# Reading a nanobody interface on an ArpU family regulator

The starting design is a 123-residue nanobody (VHH), modelled against an ArpU family transcriptional regulator from Paenibacillus. Every structure and binding effect here is inferred by computation, and none has been measured.

Target sequence: MGKGKRAVQISMSIYRIDEDATKRAVEKYLIEAREYQVTEYIPMEQKITAAYEPQFRDKYAVSSPVANIAIKNVDESERRSRHVDRAERAVNRLGTLQQQLVRMRYLDDDNVSDTEVALQLGYSDRHYRRIKSLAIYRLANTLGLVVLVDEEAS

Starting design: QVQLVESGGGLAQAGGSLRLSCAASGRTSSLRSMAWFRQPPGKEREFVAAGYWNSDVAYYADSVKGRFTISRDNAKNTVYLQMNSLKPEDTAVYYCAASSRFGGPRSDRYYYWGQGTQVTVSS

Here is the predicted structure of the unmutated complex.
């Protein structure tokens, strides 16, 4: 006895994790956090020497270009600070071994290879890859960076 | 502005222990990392230990692993270095360092430095 349904097979969209894209998103986020710490944001400069006031277009509507640049500079600085804070909070929720791996590999220095970190931590290649994979997965979930494969599009 | 003041240095016998303290004051809420470095007589400054204000993760130079422990007390804004099983080669001026950046063992990551405390280990 049918359930009064169409004979159309229900398409169960099982979203699989795109592991490579997820890893790249997490690595990008961590590298950005490091770069925001190492590379200071260079504020946009206002070139006032070229602008003795040429005219009054609307003295009540728009603040000066200097004020607009100052607002933009504060907003970007705050955005970078939040990015770094989010990265550190996510890393702090990792287990001790995962934290050591992630901090050494991505945050503390910009030229450290996986091989160098594994050697310094005393891990075999297999153990290192497993710890790293678990750390990346947990960071992806914590930071909202999981990338899914859209199987309906394929 | 952050100011760091080391204390607890002094003279010890080989095999003895000392605990160094580093009190931070000023705008400490932005600090993320801290470290200890040392400069032995006639030698370059070298890394000893690094840690973080918001994590118990720590790194140690191979020469001090298992003998030294970095720790902190966030309520007192203070970093410690517990030095056990001291050796004459541990004789140095010890410096506390801190930064608002992620730290690690490189000295160029640290913007705030104490003036140092002398540790002398006699044989």
């Amino acid at each position: 006895m049918g359930k009064g349904k169409r004979a159309v097979q229900i398409s169960m969209s099982i979203y699989r994790i795109d592991e490579d894209a997820t890893k790249r998103a997490v690595e990008k986020y961590l590298i950005e956090a490091r770069e925001y710490q190492v590379t200071e944001y260079i504020p946009m400069e206002q070139k006032i020497t070229a602008a003795y006031e040429p005219q009054f277009r609307d003295k009540y509507a728009v603040s000066s270009p200097v004020a607009n640049i100052a607002i933009k500079n504060v907003d970007e600085s705050e955005r970078r600070s939040r990015h770094v804070d989010r990265a550190e909070r996510a890393v702090n929720r990792l287990g001790t071994l995962q934290q050591q791996l992630v901090r050494m590999r991505y945050l503390d220095d910009d030229n450290v290879s996986d091989t160098e970190v594994a050697l310094q931590l005393g891990y075999s290649d297999r153990h290192y890859r497993r710890i790293k994979s678990l750390a990346i997965y947990r960071l992806a979930n914590t930071l909202g960076l999981v990338v899914l494969v859209d199987e309906e599009a394929s | 502005q952050v100011q760091l003041v080391e204390s607890g240095g002094g003279l010890a016998q080989a095999g003895g222990s000392l605990r160094l303290s580093c009190a931070a004051s000023g705008r400490t809420s932005s600090l993320r990392s801290m470290a200890w470095f040392r400069q032995p007589p006639g030698k370059e400054r070298e890394f000893v230990a690094a840690g973080y204000w918001n994590s118990d993760v720590a790194y140690y130079a191979d020469s001090v692993k298992g003998r030294f422990t970095i720790s902190r007390d966030n309520a007192k804004n203070t970093v410690y270095l517990q030095m056990n099983s001291l050796k004459p080669e541990d004789t140095a001026v010890y410096y506390c360092a801190a930064s608002s950046r992620f730290g690690g063992p490189r000295s160029d990551r640290y913007y705030y430095w104490g003036q140092g405390t002398q540790v002398t280990v006699s044989s």

Numbering is sequential along each chain, with no antibody scheme applied. The binder's CDR1 offers Arg32 to target Asp85 and Glu88, while CDR2 lies along the target helix carrying Gln99, Gln100, Arg103 and Met104. In CDR3, Phe102 nestles among helical side chains, and Arg106 and Arg109 reach the target's acidic loop, Asp108 to Asp110. This design is our first lead.

## Trial 1

Binder Asn54 makes a backbone hydrogen bond to target Asn92, while Ser100 and Gly104 graze target Gln37 and Asp108, respectively. Should N54Q, S100D and G104E go forward into affinity maturation?

Prediction: No; they seem to undermine binding severely. The variant has no reliable pose. Adding acids near an acidic loop may cause repulsion, but we cannot single out one mutation.

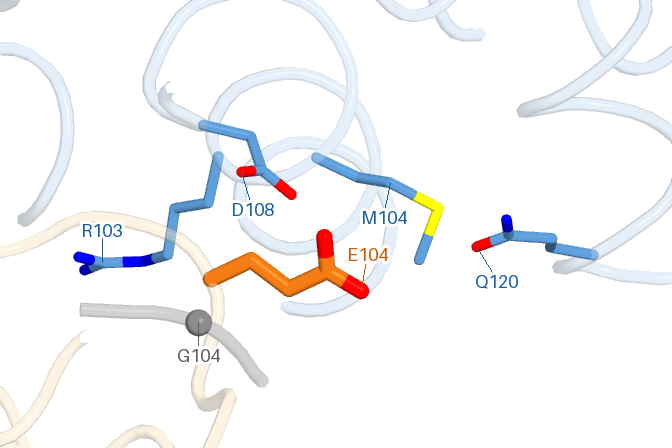
G104E near target Arg103, Met104, Asp108 and Gln120, with the old side chain gray, the new one orange and target residues blue. These views use one predicted model apiece and draw its polar contacts as dashes; a bond that most other predictions lack is treated as absent in the text.

## Trial 2

Binder Arg32 forms salt bridges with target Asp85 and Glu88. Binder Tyr59 hydrogen-bonds to the backbone of target Gln100 and rests against Met104. Is R32L with Y59F an upgrade?

Prediction: No, a downgrade. Leu32 still touches target Glu88, and Phe59 lies against target Gln100, Arg103 and Met104. Neither can make its predecessor's polar bonds, and packing probably fails to compensate.

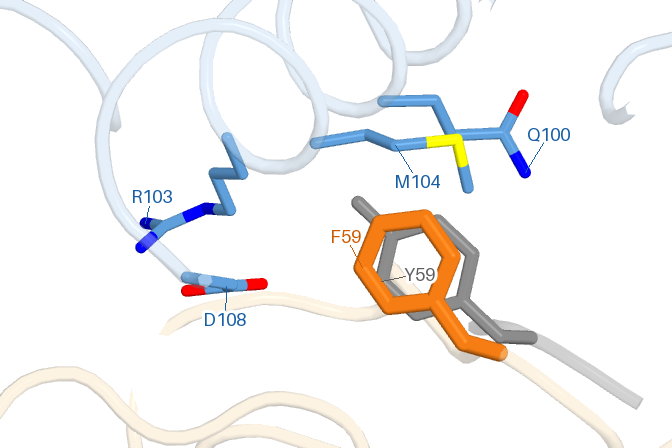
Y59F beside target Gln100, Arg103, Met104 and Asp108.

## Trial 3

Binder Tyr52 leans on target Arg103 and hydrogen-bonds to Asp108. Where does Y52R land relative to the current lead?

Prediction: Far below it. No convincing pose emerges. Arginine might seem a good partner for target Asp108, but it would also put positive charge beside target Arg103, where a neutral ring probably fits better.

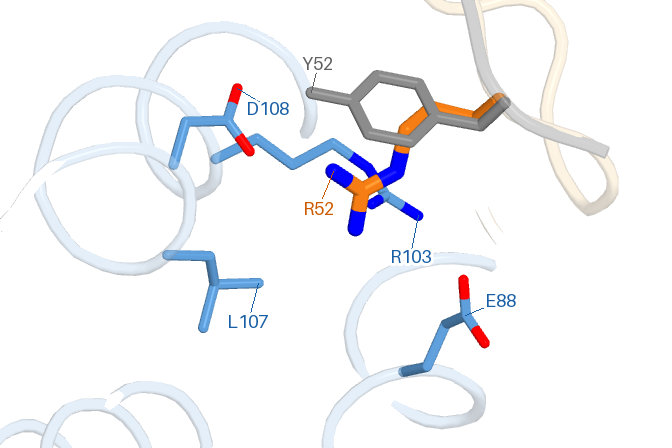
Y52R laid onto the earlier design's pose, near target Glu88, Arg103, Leu107 and Asp108.

## Trial 4

Binder Tyr52 links target Arg103 and Asp108, binder Arg101 hydrogen-bonds to the backbone of target Gln37 and Val38, and binder Arg106 pairs with target Asp109. Does a variant with Y52K, R101V and R106Q bind better or worse than the current lead?

Prediction: Far worse. Its placement is uncertain, plausibly because separate anchoring points change at once.

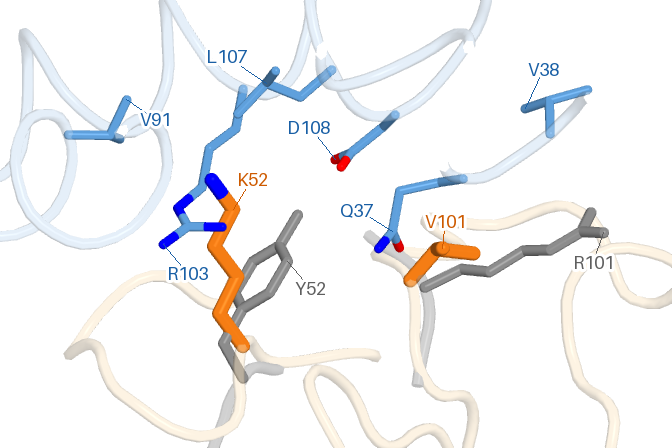
R101V and Y52K laid onto the earlier design's pose, near target Gln37, Val38, Arg103 and Asp108.

## Trial 5

Binder Phe102 sits among target Ala33, Gln37, Val84, Glu88 and Leu107. In which direction does F102S push binding?

Prediction: Downward. Ser102 hydrogen-bonds to target Gln37 and the backbone of Leu107, but the ring's packing is gone. This partly hydrophobic pocket seems to need more filling than a small polar group provides.

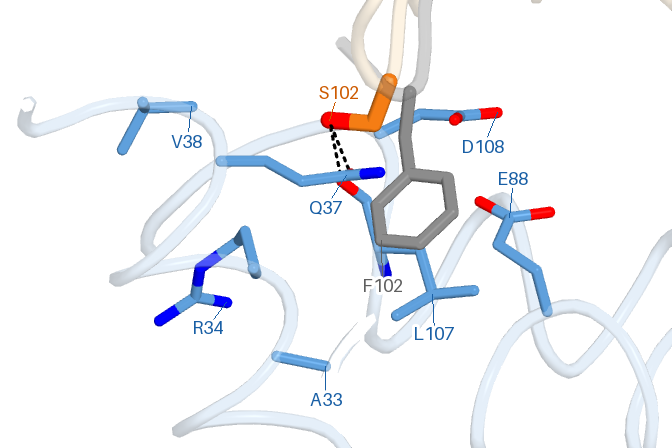
F102S among target Ala33, Gln37, Glu88 and Leu107.

## Trial 6

Binder Tyr52 contacts target Arg103 and Asp108. In CDR3, Ser100 brushes target Gln37, and Arg101 holds target Gln37 and Val38. Does binding rise after Y52E, S100T and R101H?

Prediction: No, it falls steeply. Without a dependable pose, we can only suggest causes: glutamate may repel target Asp108, and histidine lacks arginine's reach.

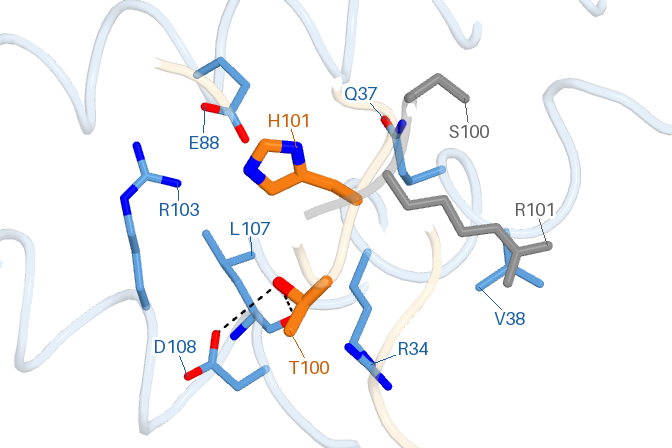
R101H and S100T near target Arg34, Gln37 and Val38.

## Trial 7

Binder Tyr52 offers both an aromatic ring and a hydroxyl group to target Arg103 and Asp108. Should Y52V go forward into affinity maturation?

Prediction: No; it seems to weaken binding greatly. The model cannot place this variant with confidence. Valine adds no charge, which suggests that losing tyrosine is costly in itself.

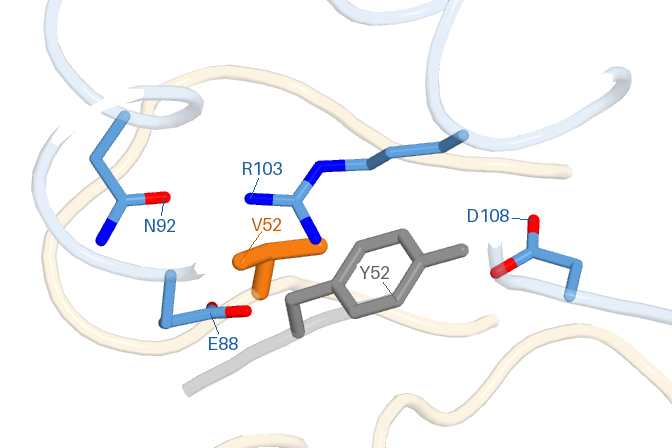
Y52V near target Glu88, Asn92, Arg103 and Asp108.

## Trial 8

In CDR2, Tyr52 meets target Arg103 and Asp108, Asn54 bonds to target Asn92, and Ala58 skims target Gln100. Is the combination of Y52G, N54T and A58V an upgrade?

Prediction: No, a large downgrade. The pose is unresolved. Removing tyrosine could account for that alone, so we learn little about the other mutations.

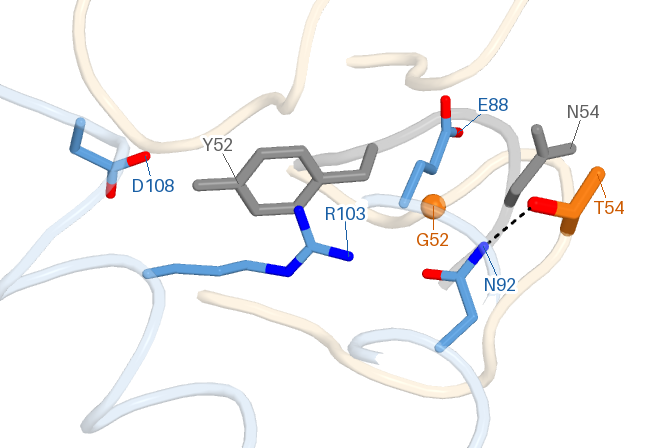
N54T and Y52G near target Glu88, Asn92, Arg103 and Asp108.

## Trial 9

In CDR3, Gly104 grazes target Asp108, and Pro105 has no lasting contact. Binder Arg109 bonds to the backbone of target Asp108 and forms a salt bridge with Asp109. Where do G104R, P105K and R109K land the design relative to the current lead?

Prediction: Above it, and this variant becomes the current lead. Arg104 lies against target Met104 and Asp108 and hydrogen-bonds to Gln120. Binder Lys105 only brushes that glutamine, while binder Lys109 disengages and Arg106 loses its salt bridge. The new arginine's reach may outweigh those losses, though its contribution is not isolated.

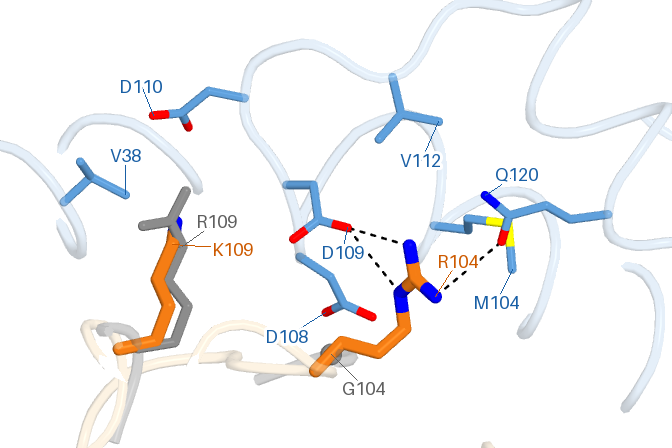
G104R and R109K near target Met104, Asp108, Asp109 and Gln120.

## Trial 10

Binder Asn54 still bonds through its backbone to target Asn92. Is the N54S variant worse at binding than the current lead?

Prediction: No, they are comparable, and the lead is unchanged. Ser54 keeps the backbone bond and adds hydrogen bonds to target Glu88 and Asn92. These may merely replace bonds to water, bringing little net gain.

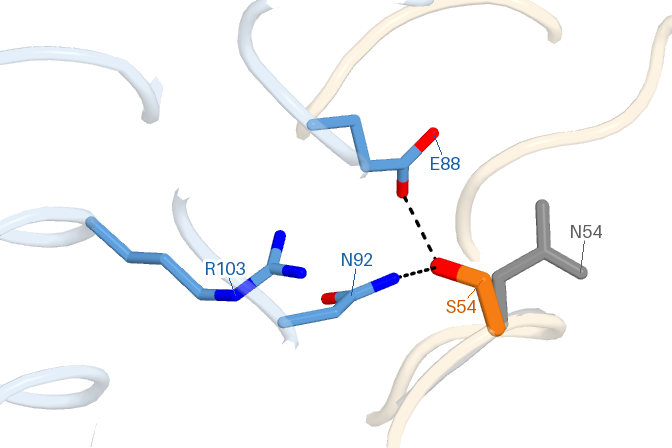
N54S beside target Glu88, Asn92 and Arg103.

## Trial 11

Binder Asn54 has its backbone bond to target Asn92, and binder Gly103 lightly touches target Asp108. In which direction does N54S with G103A push binding?

Prediction: Upward, and both mutations join the current lead. Ser54 again bonds to target Glu88 and Asn92, while Ala103 only grazes target Asp108. Since N54S alone is neutral, alanine appears to matter, by itself or together with serine. Its contacts do not explain why; it may restrain the loop's flexibility.

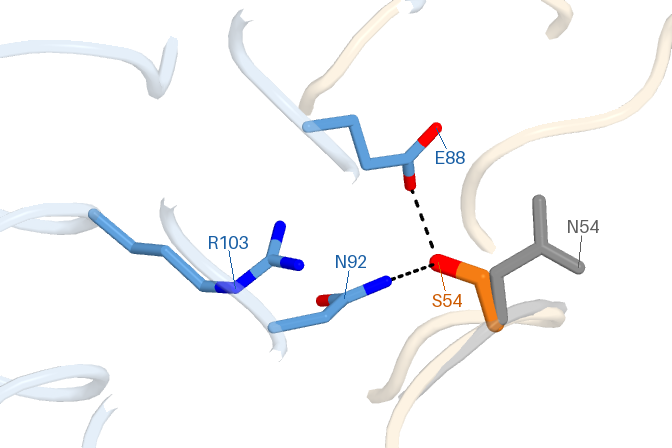
N54S with target Glu88, Asn92 and Arg103.

## Trial 12

In this updated lead, binder Tyr52 still rests on target Arg103 and bonds to Asp108. Does binding rise after Y52R?

Prediction: No, it falls sharply. Once more there is no trustworthy pose, so the gains elsewhere apparently cannot stand in for tyrosine.

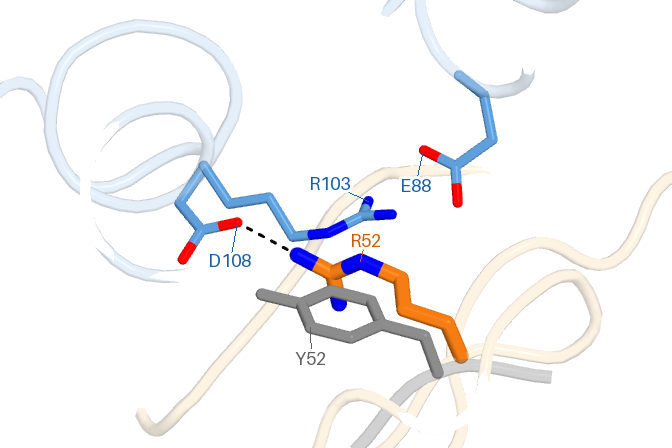
Y52R near target Glu88, Arg103 and Asp108.

## Trial 13

Binder Ala103 skims target Asp108, and binder Lys105 now makes a backbone hydrogen bond to target Asp110. Should A103L and K105P go forward into affinity maturation?

Prediction: No; they seem to undermine binding. Leu103 presses against target Asp109, but Pro105 loses the bond to target Asp110, and binder Arg104 leaves target Met104. Proline has no backbone NH to donate, which may explain the result, although leucine's bulk could also contribute.

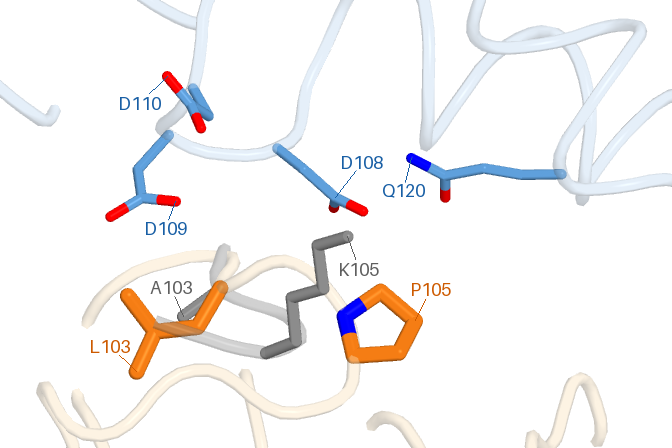
A103L and K105P near target Asp108, Asp109, Asp110 and Gln120.

## Trial 14

Binder Ser54 bonds to target Glu88 and Asn92. In CDR3, Phe102 contacts target Gln37, Val84, Glu88 and Leu107, and Arg106 holds target Asp110. Is the combination of S54G, F102Y and R106M an upgrade?

Prediction: No, a large downgrade. Gly54 keeps only the backbone bond, Tyr102 loses target Val84, and Met106 scarcely reaches target Asp110. A hydroxyl may suit the pocket poorly, but any of these losses could matter.

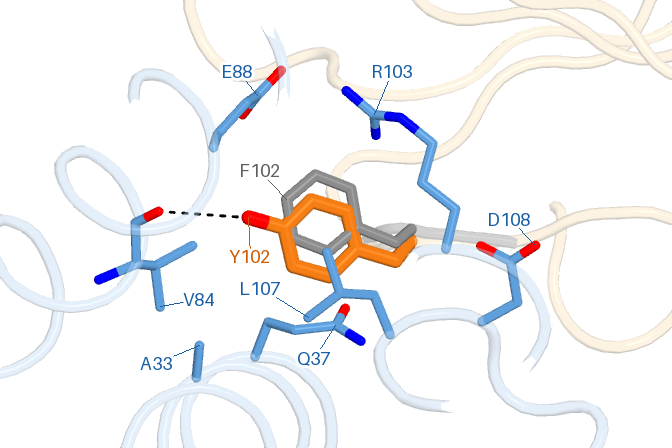
F102Y among target Ala33, Gln37, Val84, Glu88 and Leu107.

## Trial 15

Binder Phe102 sits against target Gln37, Val84, Glu88 and Leu107, with a backbone hydrogen bond to that glutamine. Where does F102W land relative to the current lead?

Prediction: Above it, and the mutation is carried forward. Trp102 keeps those contacts, reaches target Ala33, hydrogen-bonds to target Glu88 and pairs backbone to backbone with target Asp109. The larger indole ring probably fills the pocket more fully while offering its NH to the neighboring acid.

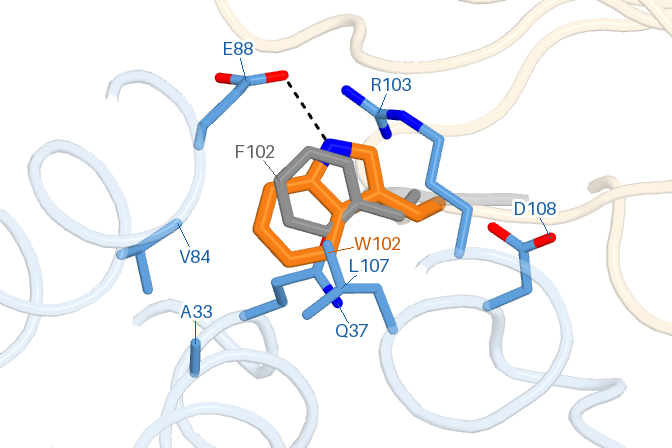
F102W among target Ala33, Gln37, Val84, Glu88 and Leu107.

## Trial 16

Binder Ala103 makes only glancing contact with target Asp108, Asp109 and Asp110. Does the A103S variant bind better or worse than the current lead?

Prediction: Worse. Ser103 gains a hydrogen bond to target Asp109, but binder Arg101 loses its salt bridge to that residue and its bond to the backbone of target Arg34. The hydroxyl may compete with a more valuable interaction.

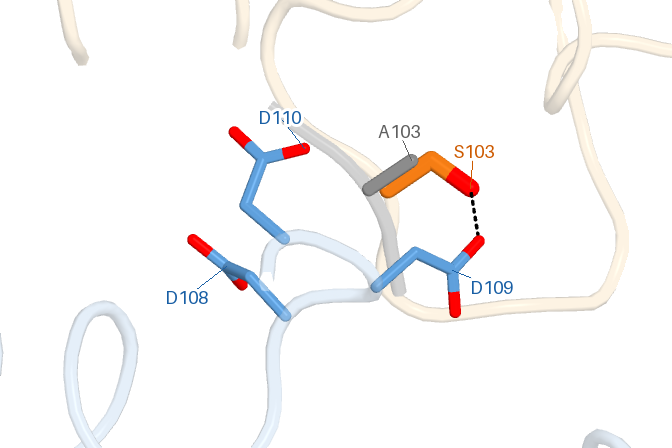
A103S beside target Asp108, Asp109 and Asp110.

## Trial 17

Binder Tyr59 lies against target Gln100 and Met104 and hydrogen-bonds to the glutamine's backbone. In which direction does Y59R push binding?

Prediction: Steeply downward. Arg59 retains contact only with target Met104. A flexible, charged chain probably covers this helix less well than a flat ring, particularly with target Arg103 nearby.

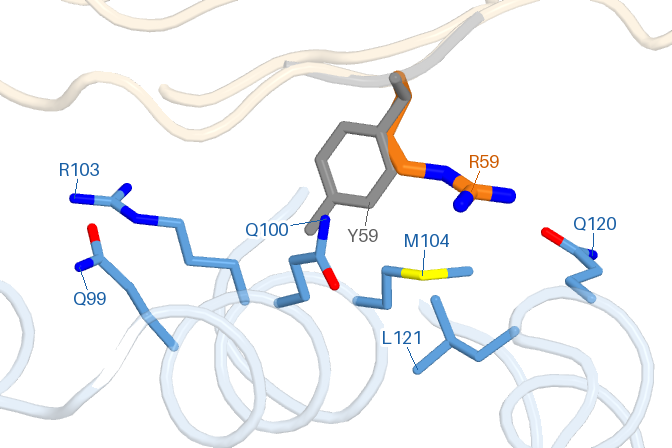
Y59R near target Gln99, Gln100, Arg103 and Met104.

## Trial 18

With binder Trp102 in place, Ala103 brushes the target's acidic loop and Lys105 bonds through its backbone to target Asp110. Does binding rise after A103L and K105P in this setting?

Prediction: No, it falls a long way. Leu103 meets target Asp109, and Pro105 again forfeits the backbone bond. Binder Arg104 gains a salt bridge with target Asp110, but binder Arg101 loses its bond to target Arg34 and its packing against Asp109. CDR3 seems to settle less favorably, with neither mutation separately accountable.

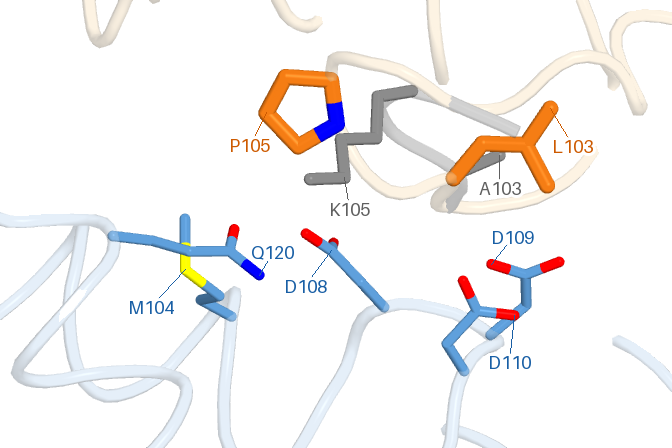
A103L and K105P near target Met104, Asp108, Asp109 and Asp110.

## What this target wants from a binder

The best design comes from trial 15. It carries N54S, F102W, G103A, G104R, P105K and R109K, has a confidently modelled interface, and is predicted to bind far better than the start.

Final design: QVQLVESGGGLAQAGGSLRLSCAASGRTSSLRSMAWFRQPPGKEREFVAAGYWSSDVAYYADSVKGRFTISRDNAKNTVYLQMNSLKPEDTAVYYCAASSRWARKRSDKYYYWGQGTQVTVSS

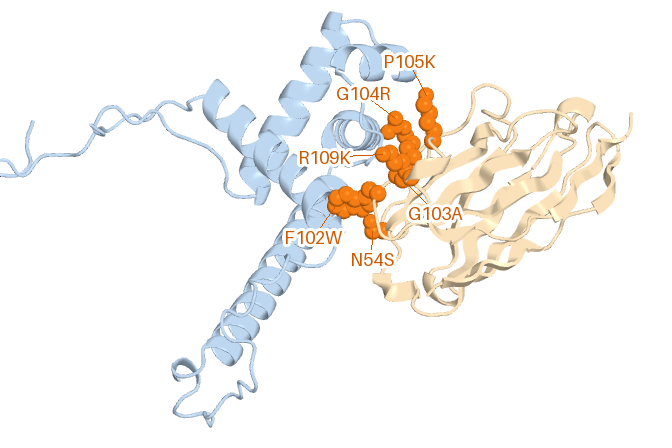
The whole final complex, with the target pale blue, the binder pale orange and side chains that differ from the start as orange spheres.

The predictions favor aromatic anchors at binder positions 52, 59 and 102. Tyr52 spans target Arg103 and Asp108, and every variant replacing it loses a reliable pose. Tyr59 combines packing with a hydrogen bond to the backbone of target Gln100. Position 102 does best with tryptophan, which offers bulk to the hydrophobic pocket and a donor to target Glu88.

Along the target's acidic loop, the predictions favor a positively charged CDR3 whose backbone can bond to target Asp110. Binder Arg101 and Arg104 form salt bridges with target Asp109 and Asp108, respectively, though Arg104, Lys105 and Lys109 earn their gain only as a group. Alanine is preferred at binder position 103. Elsewhere, binder Arg32 and Ser54 give target Glu88 polar partners.

The predictions argue against replacing binder Tyr52, putting arginine at 59, or putting serine at 102 or 103. With less certainty about individual mutations, they also disfavor added acids in CDR3 and leucine at 103 paired with proline at 105. Above all, they favor new contacts that leave the main anchors in place, since an extra hydrogen bond alone does not ensure a gain.